# Tuning a helical minibinder against a PemK-like toxin

The starting design is a 71-residue minibinder that lays two helices against its target, a PemK-like, MazF-like toxin of a type II toxin-antitoxin system from Bacteroidales.

Target sequence: MINLQLSNWKSILQDIYCPVIGSIWVAPNGIWDNHFAHNKDKDDFHPSVVGRVFDENKKCWIIPGTSKDYNKGTNVFRVKINPNDPDCPYSYFLIKLRMTYNSKDLTNLQRGWNGIDSLSDSQIEELKLQIKFSLGINV

Starting binder: PSEEAIDSATQLAALRKARSIVEQLERMFREAGDQPEALRVVQRTLRQVRRNIERVERQLARVRAEEAAAS

Computed backbone of the complex, before any changes:
């Protein structure tokens, strides 16, 4: 039984937070448990997108994005989330560099990138298809 | 039922539980009346949870329809 008091409402909301597939979050370079942004300033940022939600909403995948087209050897989901950069209007989300993340820790990240805080419904369907293509997993 | 259907149903149950908790928080803050910023955050959270429920319901319905067509 959850102890509902007005004094602990923030902790309650954090504990029950349910991430949204396709939501976009600002990820400090230092959070990744893999080699993404390994050689970059740990206090700088990249966008991330939620790609899977599991373990009764307690865990999700966050997928890192870069403005550079890493088609070579990496399965990517390309999406236009840099509308004010005519030279690099796209972000390339590197599905194989996804990280398992605690859903409640998303509440500690800034929501949105360049004023875009979620993929559209059609973009979410494209993301799911790309994950199936890249990993053989239906999400 | 497939693993995808089971996962979606499990997610939906967790979302419905979260909705009940957030609805109770909204009621408590509305009745107290002294923290309008907290009420706004709770109301925004409730809208997000309801939207997520609708999305997962559509996903589960789609998965079940695909499974029925494949059988």
């Amino acid at each position: 039984m959850i102890n509902l008091q007005l004094s602990n409402w923030k902790s309650i909301l954090q504990d029950i937070y349910c991430p949204v597939i396709g939501s976009i979050w600002v990820a400090p370079n230092g959070i990744w448990d893999n080699h993404f942004a390994h050689n970059k300033d740990k206090d700088d940022f990249h966008p991330s997108v939620v790609g899977r939600v599991f373990d009764e909403n307690k865990k999700c995948w966050i997928i890192p994005g870069t403005s550079k087209d890493y088609n070579k050897g990496t399965n990517v989901f390309r999406v236009k989330i840099n509308p004010n950069d005519p030279d690099c209007p796209y972000s390339y989300f590197l599905i194989k560099l996804r990280m398992t993340y605690n859903s409640k820790d998303l509440t500690n990240l800034q929501r949105g990138w360049n004023g875009i805080d979620s993929l559209s419904d059609s973009q979410i369907e494209e993301l799911k298809l790309q994950i199936k293509f890249s990993l053989g997993i239906n999400v | 039922p497939s693993e995808e259907a089971i996962d979606s149903a499990t997610q939906l149950a967790a979302l419905r539980k979260a909705r009940s908790i957030v609805e109770q928080l909204e009621r408590m803050f509305r009745e107290a009346g002294d923290q309008p910023e907290a009420l706004r955050v709770v109301q925004r959270t409730l809208r997000q949870v309801r939207r997520n429920i609708e999305r997962v319901e559509r996903q589960l319905a789609r998965v079940r329809a695909e499974e029925a067509a494949a059988s």

The structures and binding effects described here are all computed, not measured.

Binder helix 1 follows a mostly hydrophobic stretch, with Leu15 on target Cys18, Ala18 and Ile21 on target Ile16, Leu25 on target Leu13, and Gln24 and Met28 on target Leu4. Binder Phe29, Ala38, Val41 and Val42 gather around target Trp9. Further along helix 2, Asn52 rests on target Val20, while Arg55 and Arg62 form salt bridges with target Asp121 and Glu125, respectively.

All mutations are in the binder, and target residues are labelled as such. Each mutant is compared with the parent sequence, meaning the best design up to that point.

## 1. Gln11 to Phe, Gln35 to Tyr

This pair is expected to hurt. In helix 1, Phe11 rests against target Asn57, which Gln11 only grazes. In the loop, Tyr35 trades a faint touch on target Trp9 for packing against target Leu6. The added contacts don't explain the setback, and the parent sequence stays.

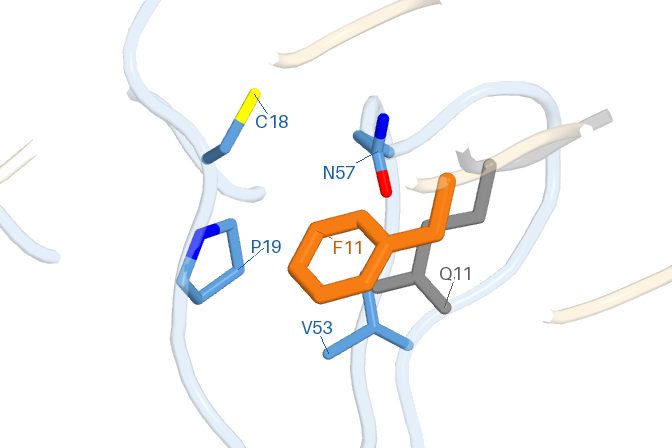
Gln11 to Phe near target Cys18, Pro19, Val53 and Asn57, with the old side chain gray, the new one orange and target residues blue. The close-ups each come from a single predicted structure, whose polar contacts are dashed; the text goes by what most predictions agree on, which may be fewer bonds.

## 2. Met28 to Arg, Phe29 to Arg

The modelled interaction gets weaker, and the binder sits differently. The original helix 1 residues cover target Leu4, Gln5, Leu6 and Trp9. Arg28 instead hydrogen-bonds to the backbone of target Leu13 and leans on target Tyr17, while Arg29 finds no lasting partner. Charged groups probably suit the original, largely nonpolar patch poorly.

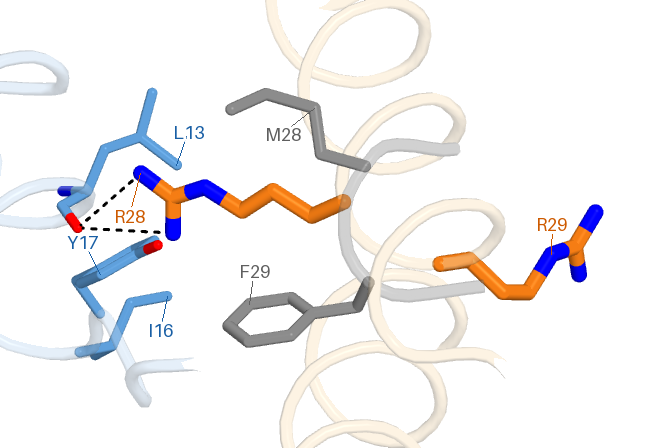
Met28 to Arg and Phe29 to Arg near target Leu13, Ile16 and Tyr17, with the old binder laid onto the new pose.

## 3. Phe29 to Ile

This mutation is predicted to destabilize the complex severely. Phe29 lies against target Leu6 and Trp9, whereas the mutant cannot be placed reliably on the target. Hydrophobicity alone is apparently not enough here. Isoleucine's branching near the backbone may fit badly, though that is only an inference.

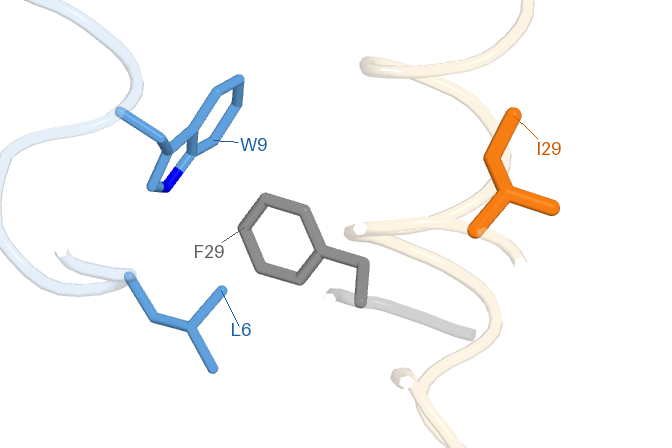
Phe29 to Ile beside target Leu6 and Trp9, with the mutant laid onto the earlier pose.

## 4. Thr45 to His

This mutant outperforms the parent sequence in silico. Thr45, in helix 2, hardly reaches target Leu13, but histidine packs against it, and binder Leu25 gains contact with target Trp9. The longer side chain and its flat ring plausibly close a gap. His45 is carried forward.

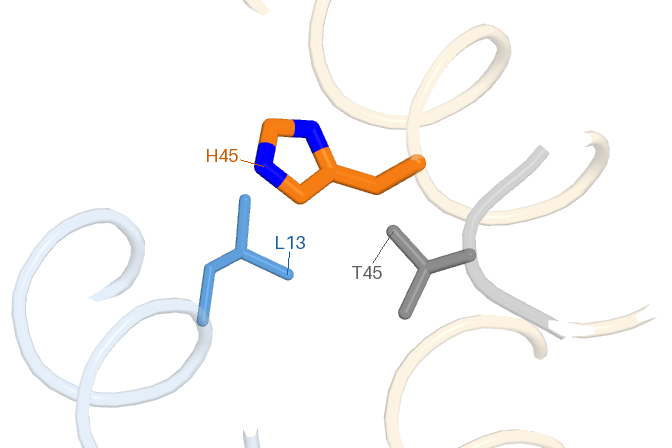
Thr45 to His beside target Leu13.

## 5. Asn52 to Leu, Arg55 to Tyr

The combination is computed to be highly unfavorable, and no dependable binding arrangement emerges. In the parent sequence, both helix 2 residues touch target Val20. Arg55 also contacts target Ile124, hydrogen-bonds to the backbone of target Leu119 and pairs with target Asp121. Tyrosine cannot form that salt bridge, a likely cost, although Leu52 may contribute too.

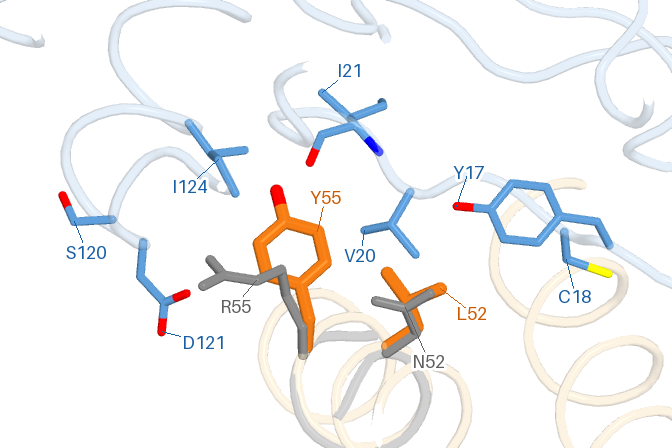
Asn52 to Leu and Arg55 to Tyr, laid onto the earlier pose near target Val20, Asp121 and Ile124.

## 6. Ala18 to Gln, Val22 to Thr

The modelled interaction gets stronger with these helix 1 mutations. Gln18 keeps alanine's contact with target Ile16, extends to target Tyr17 and hydrogen-bonds to the backbone of target Cys18. Thr22 only brushes target Leu13 and Ile16, giving up valine's packing on the former. The glutamine amide looks like the source of the gain, but the pair doesn't isolate it. Both mutations are kept.

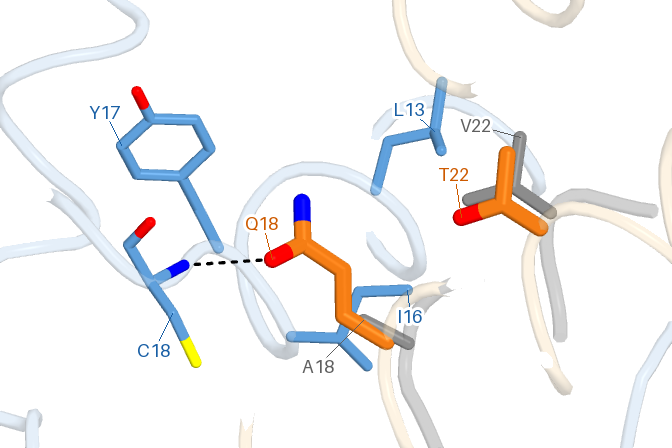
Ala18 to Gln and Val22 to Thr with target Leu13, Ile16, Tyr17 and Cys18.

## 7. Gln18 to Ser, Glu54 to Lys

This mutant underperforms in silico. Ser18 packs against target Ile16 and hydrogen-bonds to its backbone, but loses glutamine's contacts with target Tyr17 and Cys18. Position 54, in helix 2, has no persistent target contact with either charge. Serine's shorter reach is the likelier cause, though an indirect effect of the charge reversal remains possible.

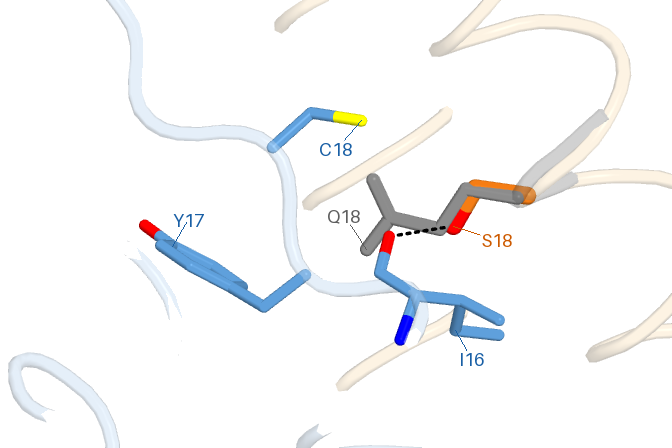
Gln18 to Ser with target Ile16, Tyr17 and Cys18.

## 8. Gln24 to Leu

Predicted binding is essentially unchanged. Both side chains lie against target Leu4 from helix 1, so making this contact more hydrophobic seems to buy nothing. The parent sequence keeps Gln24.

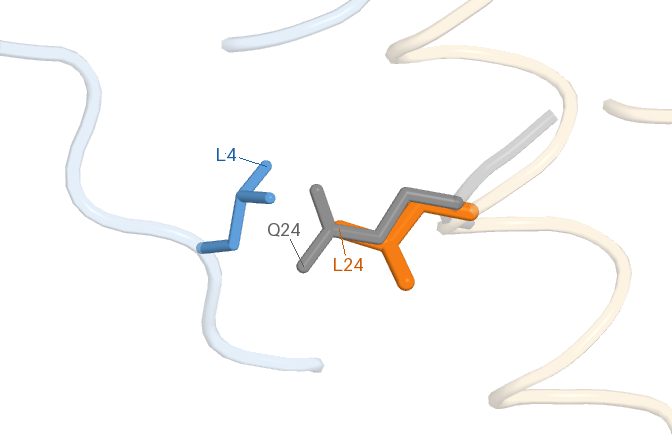
Gln24 to Leu beside target Leu4.

## 9. Phe29 to Asn, Arg62 to Ala

Together these are expected to hurt badly, and the binder's placement becomes uncertain. The mutations remove the ring that covers target Leu6 and Trp9 as well as the helix 2 salt bridge to target Glu125. Distant parts of the interface are disturbed at once, so neither mutation can be blamed alone.

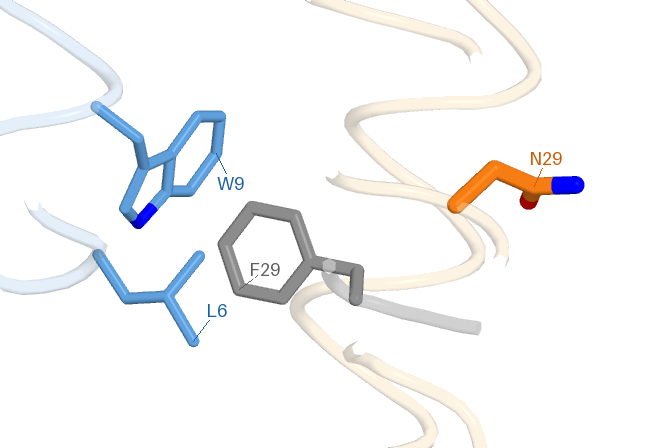
Phe29 to Asn, laid onto the earlier pose beside target Leu6 and Trp9.

## 10. Thr22 to Met, His45 to Val

The modelled interaction gets much weaker. Met22 packs against target Leu13 and Ile16, which threonine only skims. However, Val45 loses histidine's hold on target Leu13, and binder Leu25 comes off that residue too. Valine, like threonine, may be too short at position 45, or methionine may crowd its neighbors.

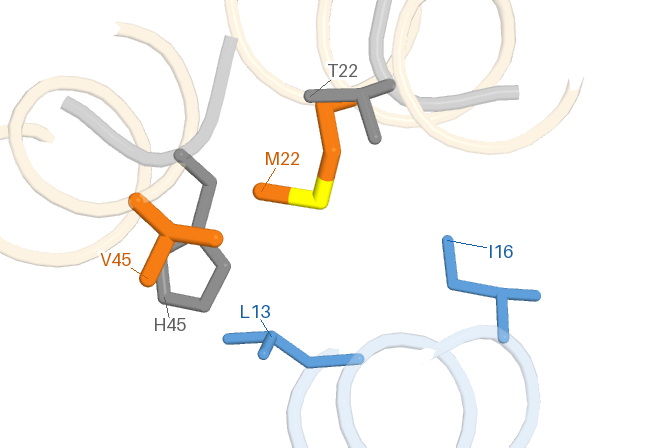
Thr22 to Met and His45 to Val with target Leu13 and Ile16.

## 11. Arg55 to Lys

This swap is computed to be about neutral. Lysine preserves the salt bridge to target Asp121 and the hydrogen bond to the backbone of target Leu119, while dropping arginine's contacts with target Ser118 and Ile124. That suggests a well-placed positive group does most of the work. Arg55 stays.

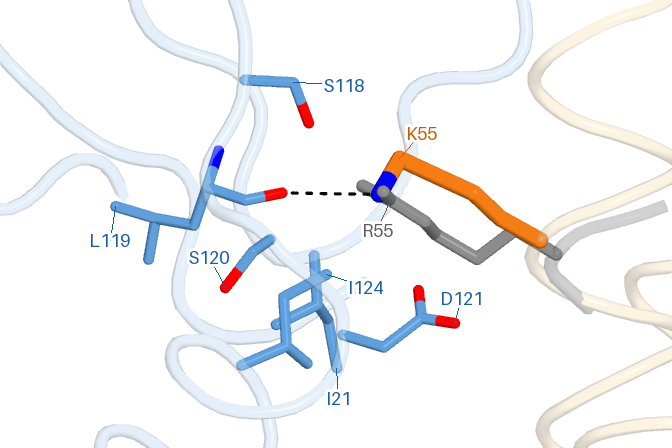
Arg55 to Lys with target Ser118, Leu119, Asp121 and Ile124.

## 12. Arg51 to Lys, Asn52 to Arg

These helix 2 mutations are predicted to destabilize the complex greatly. Arg51 forms a salt bridge with target Asp117, despite lying near target Arg111, whereas Lys51 holds no regular contact. Arg52 keeps asparagine's packing on target Val20 and adds packing and a hydrogen bond with target Tyr17, but brings its own charge close to target Arg111. The lost bridge, the new repulsion or both could outweigh those additions.

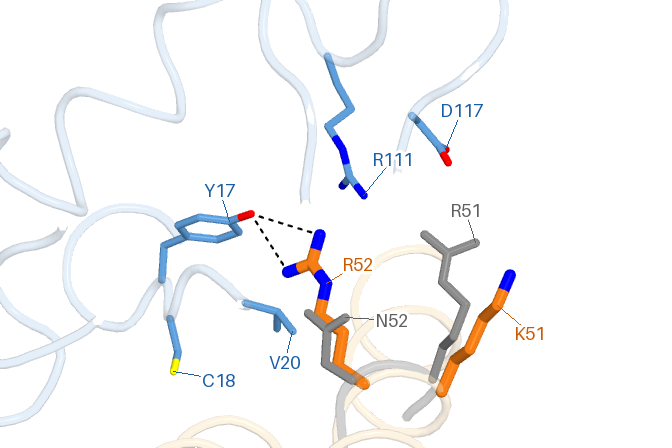
Arg51 to Lys and Asn52 to Arg with target Tyr17, Val20, Arg111 and Asp117.

## 13. Met28 to Tyr

The mutant roughly ties with the parent sequence in silico and is not kept. Tyr28 retains methionine's contact with target Leu4 but not with target Leu6. Binder Ile21 and Gln24 also come off target Leu4, and binder Phe29 off target Leu6. Packing in this area seems to tolerate some rearrangement.

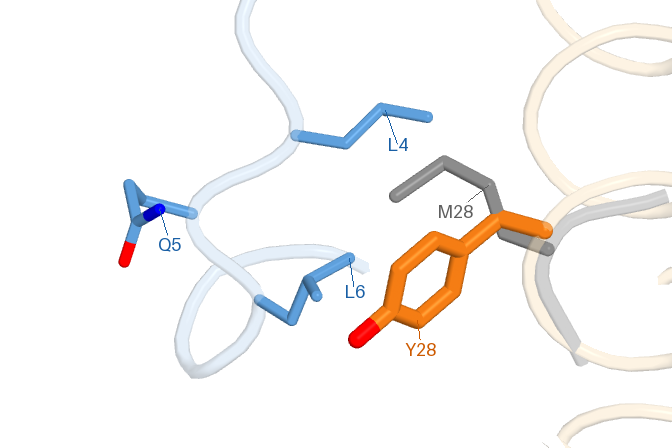
Met28 to Tyr with target Leu4, Gln5 and Leu6.

## 14. Gln18 to Tyr, Gln48 to Glu

This pair is computed to be unfavorable. Tyr18 covers target Ile16, Tyr17 and Cys18 but lacks glutamine's backbone hydrogen bond. In helix 2, Glu48 turns a marginal contact with target Arg111 into a salt bridge, and it packs against and hydrogen-bonds to target Tyr17. Binder Thr22 and Leu25 gain packing on target Leu13 and Trp9, respectively. The lost backbone bond may matter more than all these gains, or partly burying glutamate may be costly.

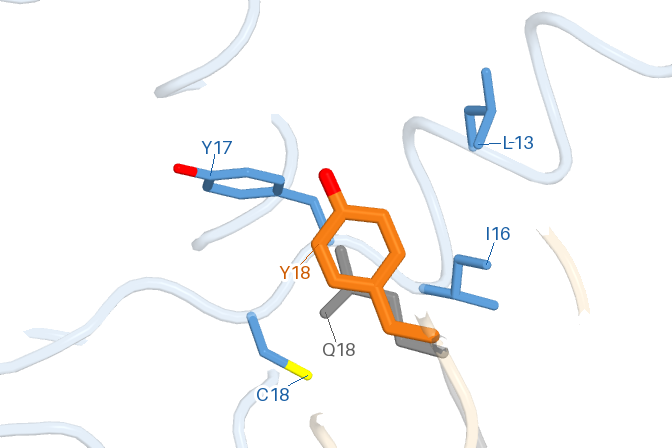
Gln18 to Tyr with target Leu13, Ile16, Tyr17 and Cys18.

## 15. Gln24 to Trp

The modelled interaction stays about level, so Gln24 remains. Tryptophan leaves target Leu4 and only grazes target Gln5, while binder Ile21 and Met28 also lose target Leu4. Close packing on that leucine appears to count for little.

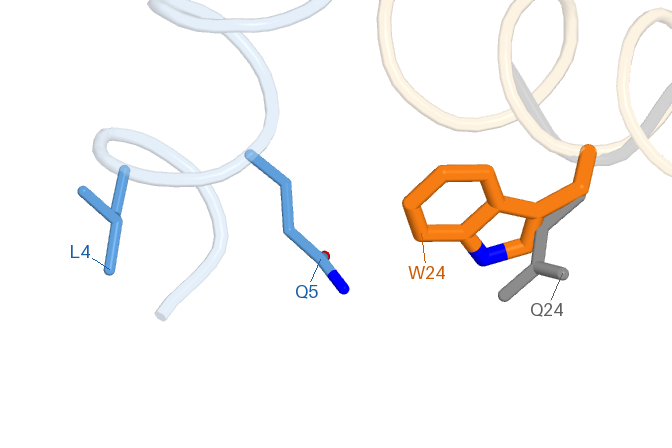
Gln24 to Trp near target Leu4 and Gln5.

## 16. Phe29 to Trp, Ala38 to Val

These mutations are expected to make little difference, and neither is adopted. Trp29 covers target Leu6 and Trp9 as phenylalanine does, and Val38, in helix 2, keeps alanine's contact with target Trp9. Binder Leu25 gains that tryptophan while binder Val42 loses it, so the extra bulk seems merely to redistribute the packing.

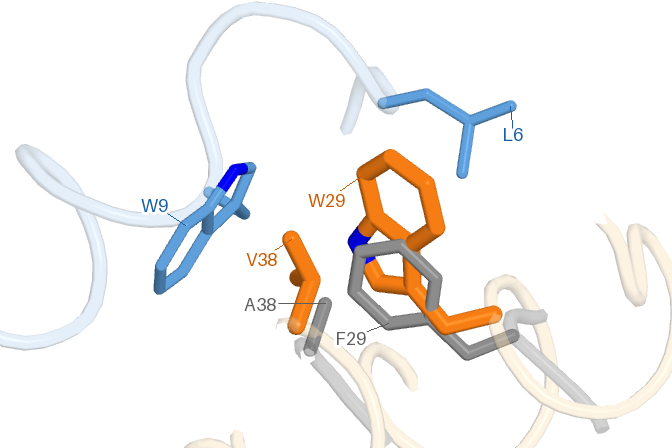
Phe29 to Trp and Ala38 to Val with target Leu6 and Trp9.

## 17. Phe29 to Ala, Gln59 to Glu

The pair is predicted to stabilize the complex, and both mutations enter the parent sequence. In helix 2, Gln59 scarcely meets target Ile124 and Lys128, whereas Glu59 forms a salt bridge with that lysine. Ala29 keeps target Leu6 but gives up target Trp9.

The neighbors adjust: binder Leu25 and Glu37 now reach target Trp9, and binder Gln35 reaches target Leu6. Meanwhile, binder Ile21 loses target Leu4 and binder Val42 loses target Trp9. Repacking may compensate for the missing ring while the new charge pair adds attraction, but their shares cannot be separated.

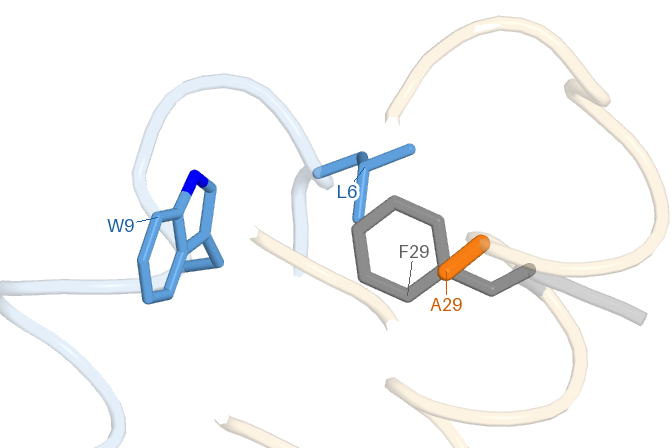
Phe29 to Ala beside target Leu6 and Trp9.

## 18. Glu37 to Asp, Arg55 to Glu

This mutant underperforms by a wide margin in silico, with no trustworthy bound position. Glu55 puts a negative charge where arginine pairs with target Asp121, and it cannot donate arginine's hydrogen bonds to target Ser118 and Leu119. Repulsion is a reasonable explanation, although shortening Glu37, which rests on target Trp9, could add to the loss.

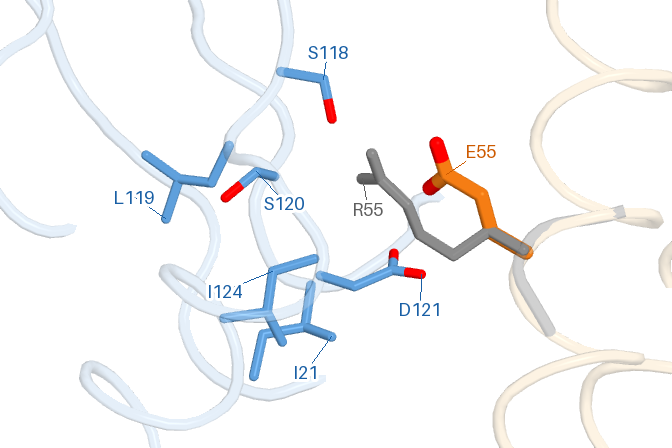
Arg55 to Glu, laid onto the earlier pose near target Ser118, Leu119, Asp121 and Ile124.

## 19. Gln24 to Met, Gln48 to Lys

The combination is computed to be strongly unfavorable and is dropped. Met24 touches target Leu4 just as glutamine does, and Lys48 loses only a faint contact with target Arg111. Since position 24 tolerates other substitutions, suspicion falls on placing lysine near that arginine, but the contacts don't account for so large an effect.

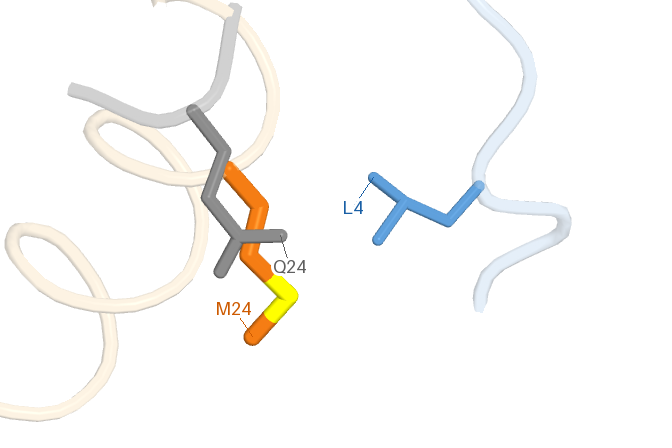
Gln24 to Met beside target Leu4.

## The resulting design

The best design overall is mutant 17: PSEEAIDSATQLAALRKQRSITEQLERMAREAGDQPEALRVVQRHLRQVRRNIERVERELARVRAEEAAAS

It carries Ala18 to Gln, Val22 to Thr, Phe29 to Ala, Thr45 to His and Gln59 to Glu. It far outperforms the starting design in silico, and its interface is predicted with confidence.

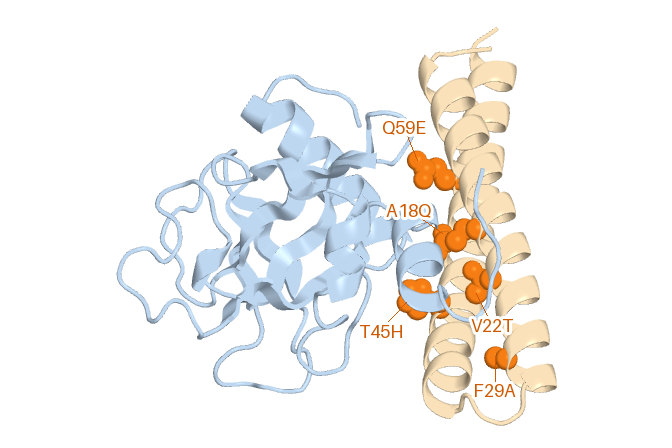
The whole final complex, with the target pale blue, the binder pale orange and side chains that differ from the start as orange spheres.

## What this target wants from a binder

Along the target's hydrophobic stretch, the predictions favor well-fitted packing over sheer bulk. Binder Leu15, Ile21, Leu25 and Met28 line that surface, and Glu37, Ala38 and Val41 join Leu25 around target Trp9. Position 45 does best with enough reach for target Leu13, which histidine provides. At position 18, the favored designs have glutamine, which combines packing with a hydrogen bond to the backbone of target Cys18.

Along helix 2, the predictions favor complementary charges. Position 55 calls for arginine or lysine facing target Asp121, which binder Arg58 also engages. Around it, the best design pairs Arg51 with target Asp117, Glu59 with target Lys128 and Arg62 with target Glu125, and keeps a neutral Asn52 on target Val20.

The predictions argue against isoleucine at position 29, although phenylalanine works there, as do tryptophan and alanine alongside their partner mutations. On the less certain evidence of paired mutations, they also discourage removing the positive charge at 55, putting arginines at 28 and 29 or asparagine at 29, and adding positive charge at 48 or 52 near target Arg111. Extra hydrophobicity or bulk at 24 and 28 brings no computed benefit.